Designing a minibinder against a Campylobacter acyl carrier protein

The site on this Campylobacter acyl carrier protein posed a problem of mixed chemistry. Its helices placed oily side chains next to glutamates and serines, so a binder had to cover a hydrophobic patch without stranding the polar groups around it. All structures and outcomes here came from a structure prediction model, and no binding was measured experimentally.

Target sequence: MEKILEIVSRISKISKKDLIAHADDPMQWSSFTHIEIIMALEEEFECVFDENEIIEMKTLNKIHHFVEKKIDQ

Starting binder, 90 residues: SLREALRRTARESLRAKAARGEPTAPELVGALPLAGLLVLRRARRRGELEGNPETIQAYFDVVFRYERRAEREPTLPVDEIVDDLDRALQ

This is the structural model for those sequences.
Amino acid sequence: MEKILEIVSRISKISKKDLIAHADDPMQWSSFTHIEIIMALEEEFECVFDENEIIEMKTLNKIHHFVEKKIDQ
Amino acid sequence: SLREALRRTARESLRAKAARGEPTAPELVGALPLAGLLVLRRARRRGELEGNPETIQAYFDVVFRYERRAEREPTLPVDEIVDDLDRALQ
Repeated sequence: MEKILEIVSRISKISKKDLIAHADDPMQWSSFTHIEIIMALEEEFECVFDENEIIEMKTLNKIHHFVEKKIDQ
Repeated sequence: SLREALRRTARESLRAKAARGEPTAPELVGALPLAGLLVLRRARRRGELEGNPETIQAYFDVVFRYERRAEREPTLPVDEIVDDLDRALQ
């Protein structure tokens, strides 16, 4: 969670506190910010997300879920 | 070039969506961030990503405009989007 939170906070420019407070709320970020976050997560965790996963990775908790699912495989 | 890859991949993605039927505006526009992702992944893998913030910004400026239109318009013309991308990425 901490590395995921750091990456999302840095790229979205939303504080970690605000991200946690709205962890189940769909993010209000641009699609460029979303893609940037996906690419940074792929680089950090050495994985590739498919289209179905990316579509759902729009909340902090969903992002955490799909990253952990990729790592555990 | 990054410009050519974005223009071509986006055009192909939009036309593929249109060929499957009559996509709603959100379905059509949703292809654009994914096309961007495919191109940018390849550029990163090839070490060609740095030094292109203006090209990337130009692409996503067009994407943003059509995302806003998709909130108001139930369908969008593929050829109009392609033309705007061609101009932005010249």

In the starting model, the binder's second helix lay across the target's I35, I38 and M39 and reached its E42, E43 and E51. The third helix met the target's S31 and F32. Each mutant was made from the running best, initially this design, and compared with it. Substitutions always refer to the binder, and the residues they contact belong to the target.

P26R+L37N changed a proline with no steady target contact and a leucine that rested against I35, I38 and M39. The calculation strongly disfavored it, and no reliable pose emerged. Losing hydrophobic cover may have contributed, but the pair could not be separated.

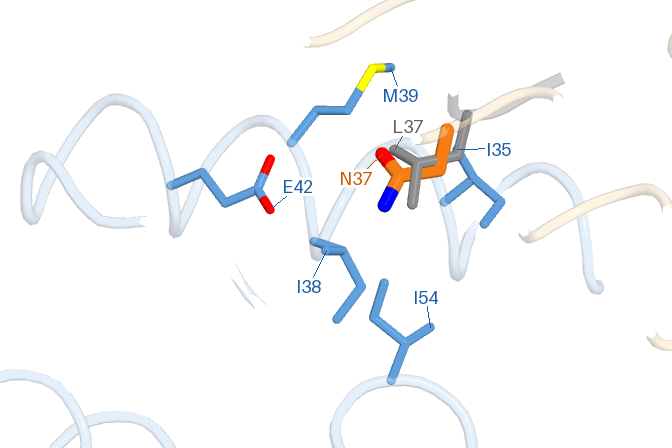
L37N near the target's I35, I38, M39 and E42, with the old side chain gray, the new one orange and target residues blue. Throughout, dashed lines are the polar contacts of just the one model drawn; only those that persist from model to model count as bonds in the text.

L34K+R44F replaced a leucine lying against E51 and an arginine that formed salt bridges with E42 and E43, packed against M39 and hydrogen-bonded to its backbone. The predicted loss was large, and the binder's placement became uncertain. Phenylalanine could supply none of the arginine's polar interactions, a plausible part of the cost.

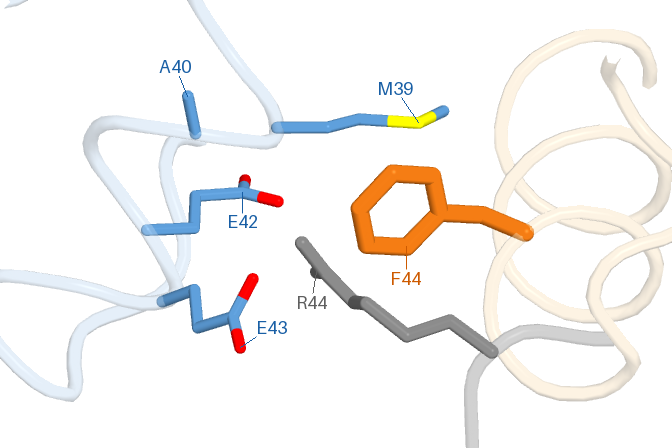
R44F with the target's M39, E42 and E43.

L40V+R44V+E67Y altered the same arginine, a leucine touching M39 and a glutamate hydrogen-bonded to S31. It too was heavily disfavored, with no dependable complex. The short valines may have withdrawn both reach and charge from the region around M39.

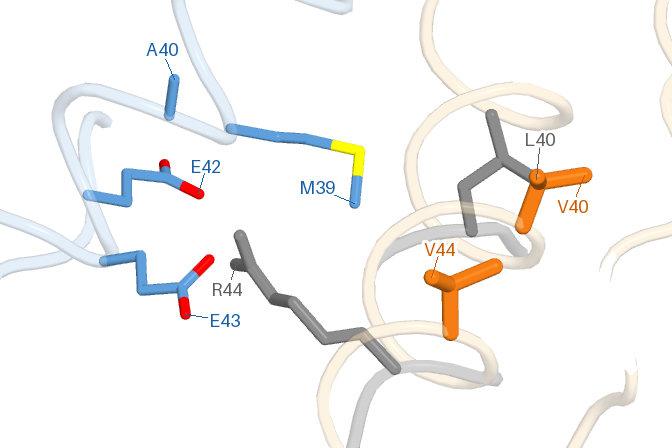
R44V and L40V, laid onto the earlier design's pose, by the target's M39, E42 and E43.

P33L+R44K+F64D changed a proline against S31 and I35, the arginine at E42 and E43, and a phenylalanine with no steady contact. This was a predicted gain, and all three substitutions entered the running best. L33 kept the proline's partners, while K44 retained M39 packing and the E43 salt bridge. D64 touched S30 and hydrogen-bonded to the side chain and backbone of S31, as the binder's E67 let go of that serine. Elsewhere, the binder's K17 paired with E51, L40 reached F32, and F60 made a backbone hydrogen bond to S31. Better polar pairing around S31 was a likely benefit, although no substitution was isolated.

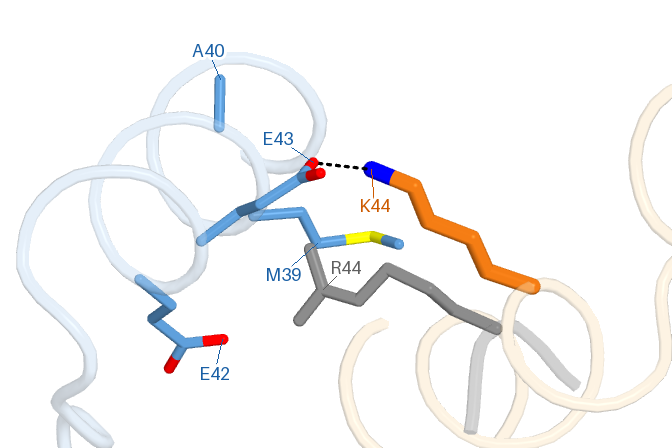
R44K alongside the target's M39, E42 and E43.

L34E+F60L+D64Q replaced the leucine at E51, the phenylalanine covering S31, F32 and I35, and the aspartate bonded to S31. A large predicted loss followed, without a trustworthy pose. The new glutamate may have repelled E51, while the other substitutions could have loosened the third helix's hold.

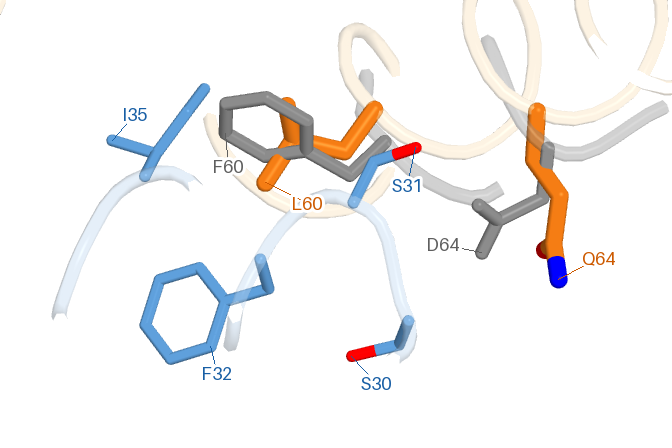
F60L and D64Q near the target's S30, S31, F32 and I35.

L37I+F60Y made conservative changes to the leucine now touching I35, I38, M39 and I54 and to the phenylalanine over S31, F32 and I35. The calculation disfavored it by a wide margin. Both new residues kept their packing partners, but the backbone hydrogen bond from position 60 disappeared, the binder's L40 left F32, and its E67 returned to S31. These small shifts did not readily explain so large a loss.

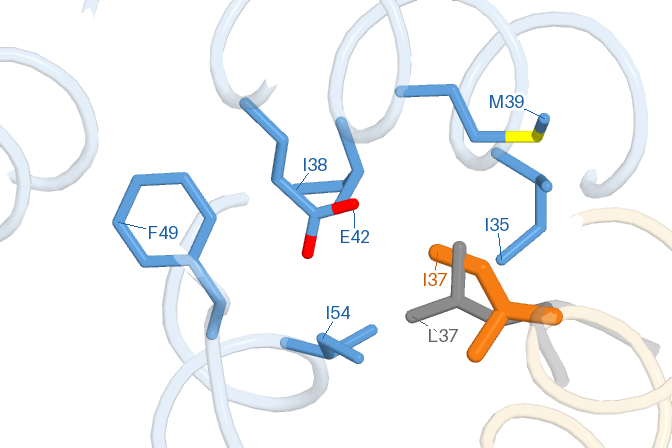
L37I among the target's I35, I38, M39, E42 and I54.

L40I+F60Y combined the same phenylalanine substitution with a change to the leucine spanning F32 and M39. The predicted loss was again large. I40 reached only M39, and Y60 again lacked the backbone bond. The binder's Q57 picked up F32 and E67 regained S31, but L37 lost I38 and K44 lost M39. Tyrosine was common to both mutants, suggesting that its hydroxyl fitted poorly, though it was never tested alone.

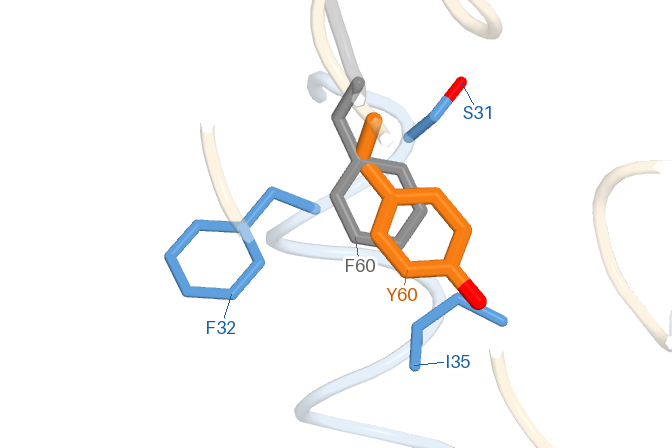
F60Y against the target's S31, F32 and I35.

L37M+K44E+V63Y changed the leucine on the hydrophobic patch, the lysine paired with E43 and a valine touching S31. It was strongly disfavored, and the model could not place it with confidence. Charge reversal beside E43 was one likely liability, and a bulky tyrosine near S31 another.

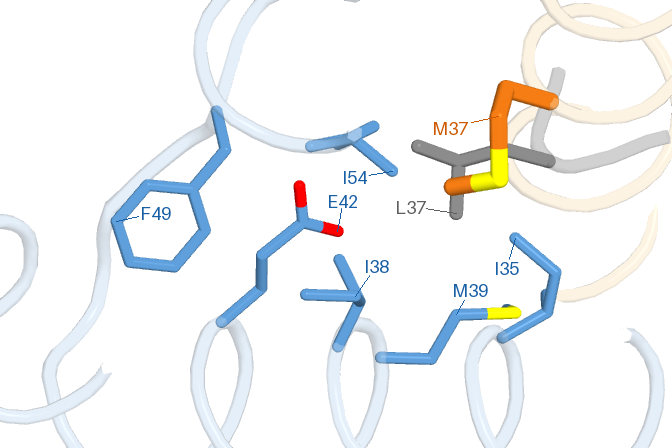
L37M with the target's I35, I38, M39 and I54.

R8P+K17M altered the first helix, at an arginine without steady target contact and the lysine paired with E51. The result was a predicted loss. P8 stayed away from the target, and M17 only grazed E51. Either the missing salt bridge or proline's tendency to disrupt a helix could have been responsible.

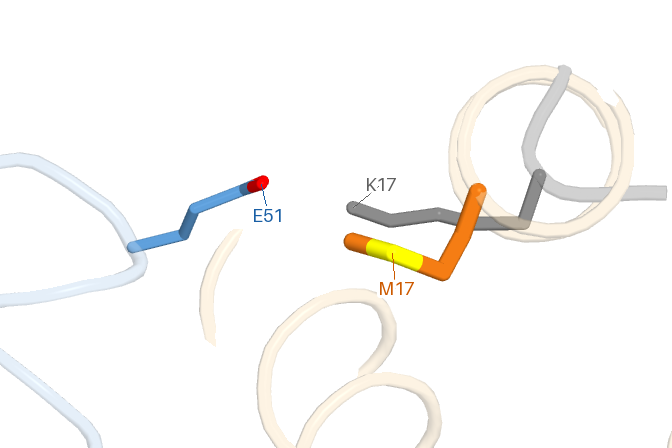
K17M beside the target's E51.

L33M+L37F replaced the leucine at S31 and I35 and the leucine at I35, I38, M39 and I54. The calculation weighed heavily against it. M33 added H34 and F37 added E42, but the binder's F60 lost its backbone bond and V63 left S31, which E67 took up again. The larger side chains may have displaced the third helix despite touching more of the target.

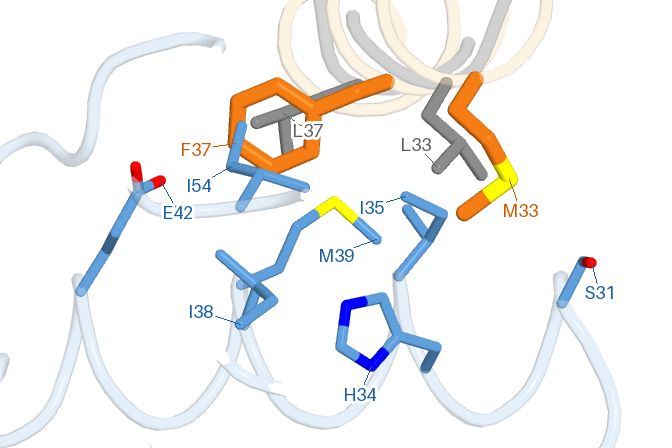
L37F and L33M by the target's S31, H34, I35, I38, M39 and E42.

L37V+D64Q shortened that same leucine at 37 and replaced the aspartate bonded to S31. This brought a large predicted loss. V37 kept only I35 and I54, and Q64 scarcely met S31. The binder's E67 again bonded to the serine while F60's backbone bond vanished. Both the hydrophobic cover and the polar anchor appeared to have suffered.

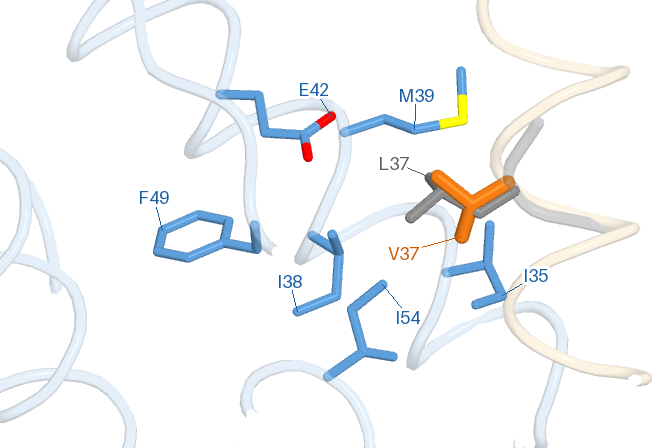
L37V facing the target's I35, I38, M39 and I54.

L37P+D64R changed the same two residues, one on the hydrophobic patch and one at S31. It was sharply disfavored and yielded no convincing pose. Proline probably distorted the second helix, and arginine could not accept hydrogen bonds as aspartate had.

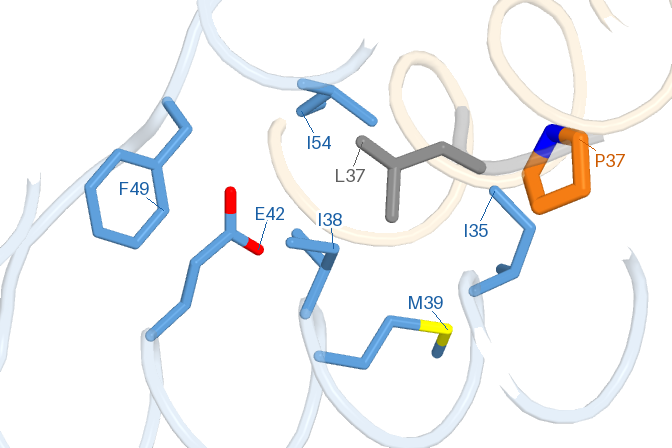
L37P near the target's I35, I38, M39 and I54.

L33M+L37V returned to the two leucines that shared I35. The calculation disfavored it, though less severely than L33M+L37F. M33 again reached H34, while V37 touched only I35 and M39. The binder's L40 lost F32, F60 lost its backbone bond, and E67 regained S31. Since the two mutants differed only at 37, valine seemed easier to accommodate than phenylalanine beside M33.

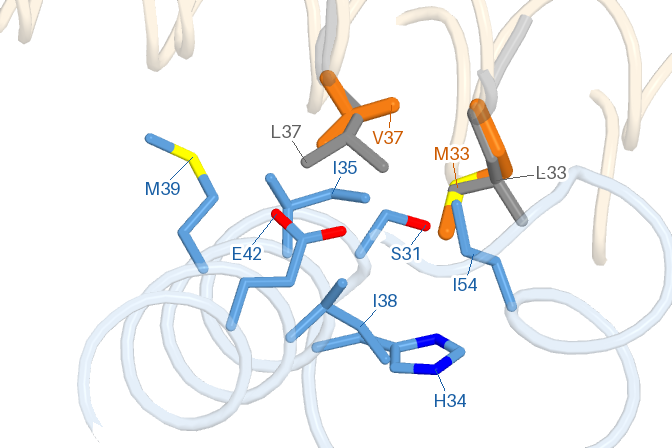
L37V and L33M with the target's S31, H34, I35, I38 and M39.

L34V+K44F replaced the leucine against E51 and the lysine touching M39 and E43. It registered as a predicted loss. V34 kept E51 and F44 kept M39, but the E43 salt bridge was gone. The binder's L40 also left M39, R41 lost its hydrogen bond to the F49 backbone, and F60 lost its bond to S31. Packing at 44 apparently did not make up for the charge, although the valine may have shared the blame.

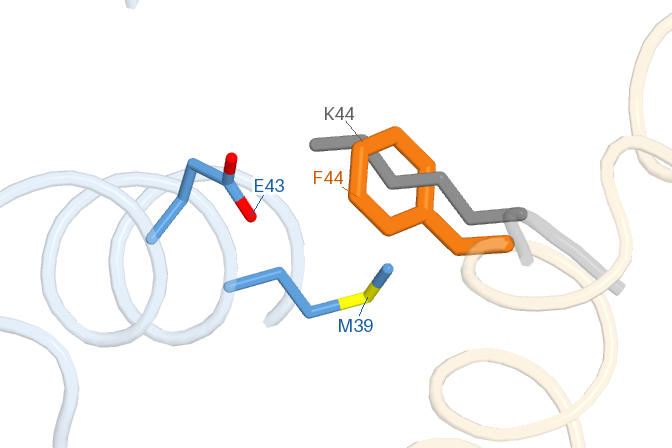
K44F next to the target's M39 and E43.

L37N+R41T changed the leucine on the hydrophobic patch and an arginine that paired with E42 and bonded to the F49 backbone. The calculation favored it, and both substitutions were carried forward. N37 touched I35 and I54 and hydrogen-bonded to E42, T41 only brushed M39 and E42, and the binder's L33 gained I54. Asparagine may have taken over E42 once the long arginine was gone. L37N had been part of a large predicted loss with R41 present, but other positions had differed too, so that explanation remained tentative.

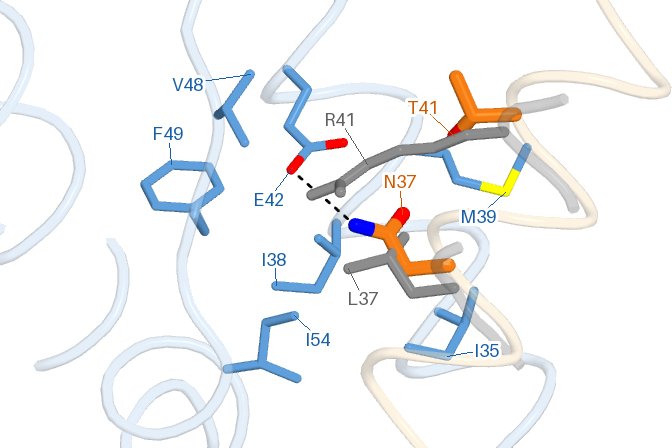
L37N and R41T around the target's I35, M39, E42, F49 and I54.

L33Y+F60L replaced the leucine now between I35 and I54 and the phenylalanine over S31, F32 and I35. The predicted loss was large, with no settled pose. Tyrosine may have crowded the isoleucines while leucine left the neighboring surface less well covered.

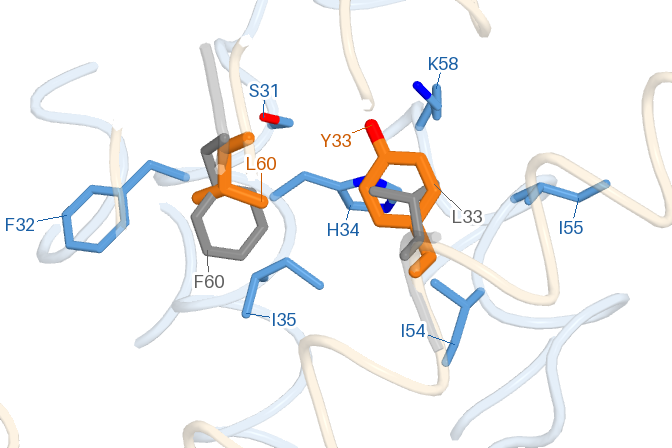
L33Y and F60L near the target's S31, F32, I35 and I54.

G30D+L33Y changed that leucine again, along with a glycine in faint contact with E51 and I55. It was strongly disfavored, and its placement was likewise unreliable. The recurrence cast suspicion on Y33, though an aspartate near E51 could also have been repulsive.

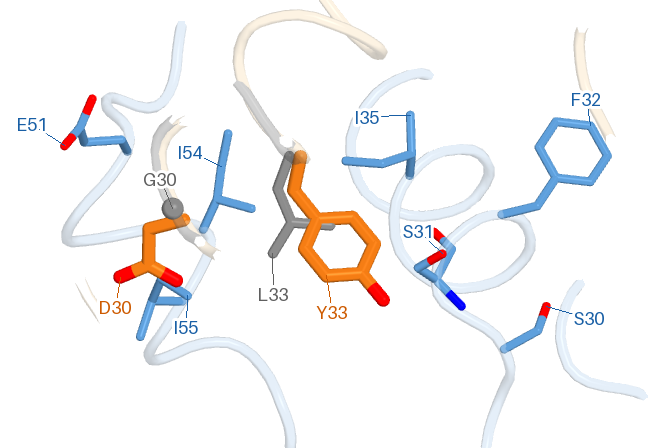
L33Y and G30D, laid onto the earlier design's pose, by the target's I35, E51, I54 and I55.

P26R+A31V replaced a proline that just reached I55 and an alanine that just reached E51. This was a predicted gain, and the pair joined the running best. R26 lay against I55 and formed a salt bridge with E56, while V31 remained marginal at E51. The contacts pointed to arginine, whose long chain and charged tip suited those neighbors. However, it was not isolated, and its earlier loss alongside L37N suggested that any benefit depended on the surrounding sequence.

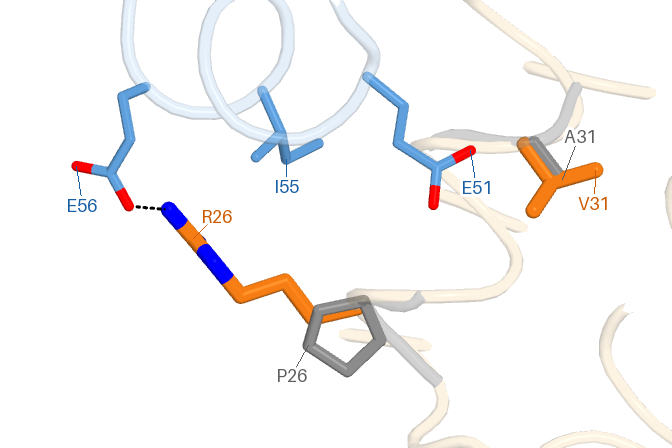
P26R and A31V with the target's E51, I55 and E56.

N37V+T41W+D64S changed the asparagine at I35 and E42, the threonine skimming M39 and E42, and the aspartate bonded to S31. A large predicted loss resulted. V37 kept only I35, while W41 packed against M39 and E43 and hydrogen-bonded to E42. S64 bonded to the side chain of S31 but no longer its backbone. The binder's F60 lost its backbone bond, V63 left S31, and E67 returned there. The tryptophan's contacts seemed not to offset the disturbance around S31.

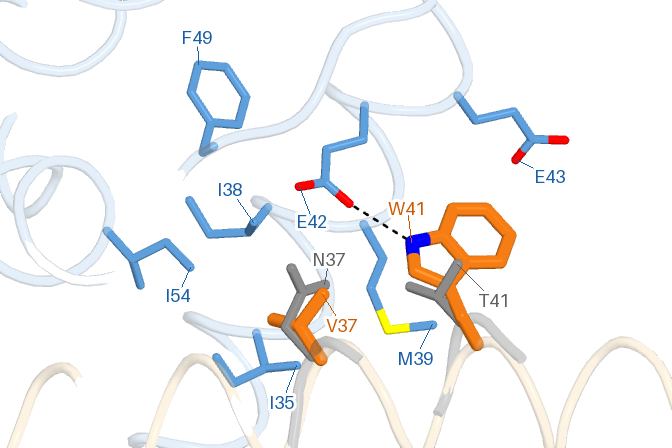
N37V and T41W by the target's I35, M39, E42 and E43.

The best design overall carried P26R+A31V+P33L+L37N+R41T+R44K+F64D. It was a large predicted gain over the start, with a confidently modelled interface.

Its sequence: SLREALRRTARESLRAKAARGEPTARELVGVLLLAGNLVLTRAKRRGELEGNPETIQAYFDVVDRYERRAEREPTLPVDEIVDDLDRALQ

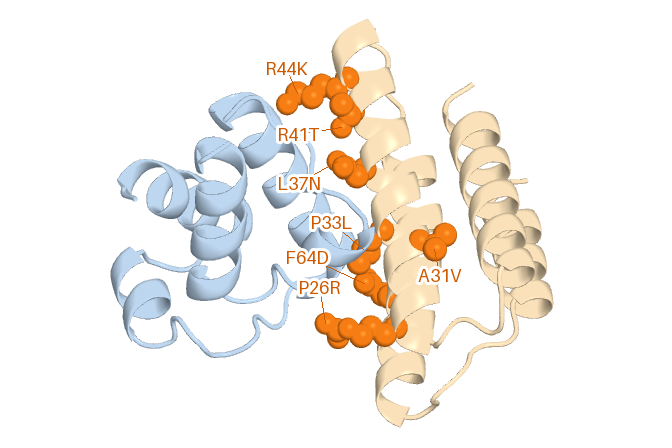
The whole final complex, with the target pale blue, the binder pale orange and side chains that differ from the start as orange spheres.

For this target, the predictions favored a hydrophobic core bordered by matched polar groups. The binder's L33, L34 and L40 covered the target's I35, I54 and M39, its V29 met I55, and its I56 and F60 covered F32. Around the target's S31, they favored phenylalanine at binder position 60, a compact valine at 63 and aspartate at 64, with the binder's E67 pairing with the target's K58. Positive side chains at binder positions 17, 26 and 44 answered the target's E51, E56 and E43, and asparagine at 37, accompanied by threonine at 41, served its E42.

The predictions disfavored mutants that put proline within the binder's helices, aromatics at 33 or 37, acids near the target's glutamates or an uncharged residue at 44, as well as every mutant that replaced F60 or D64. Because substitutions were always tested in groups, these preferences were best supported in the combinations described.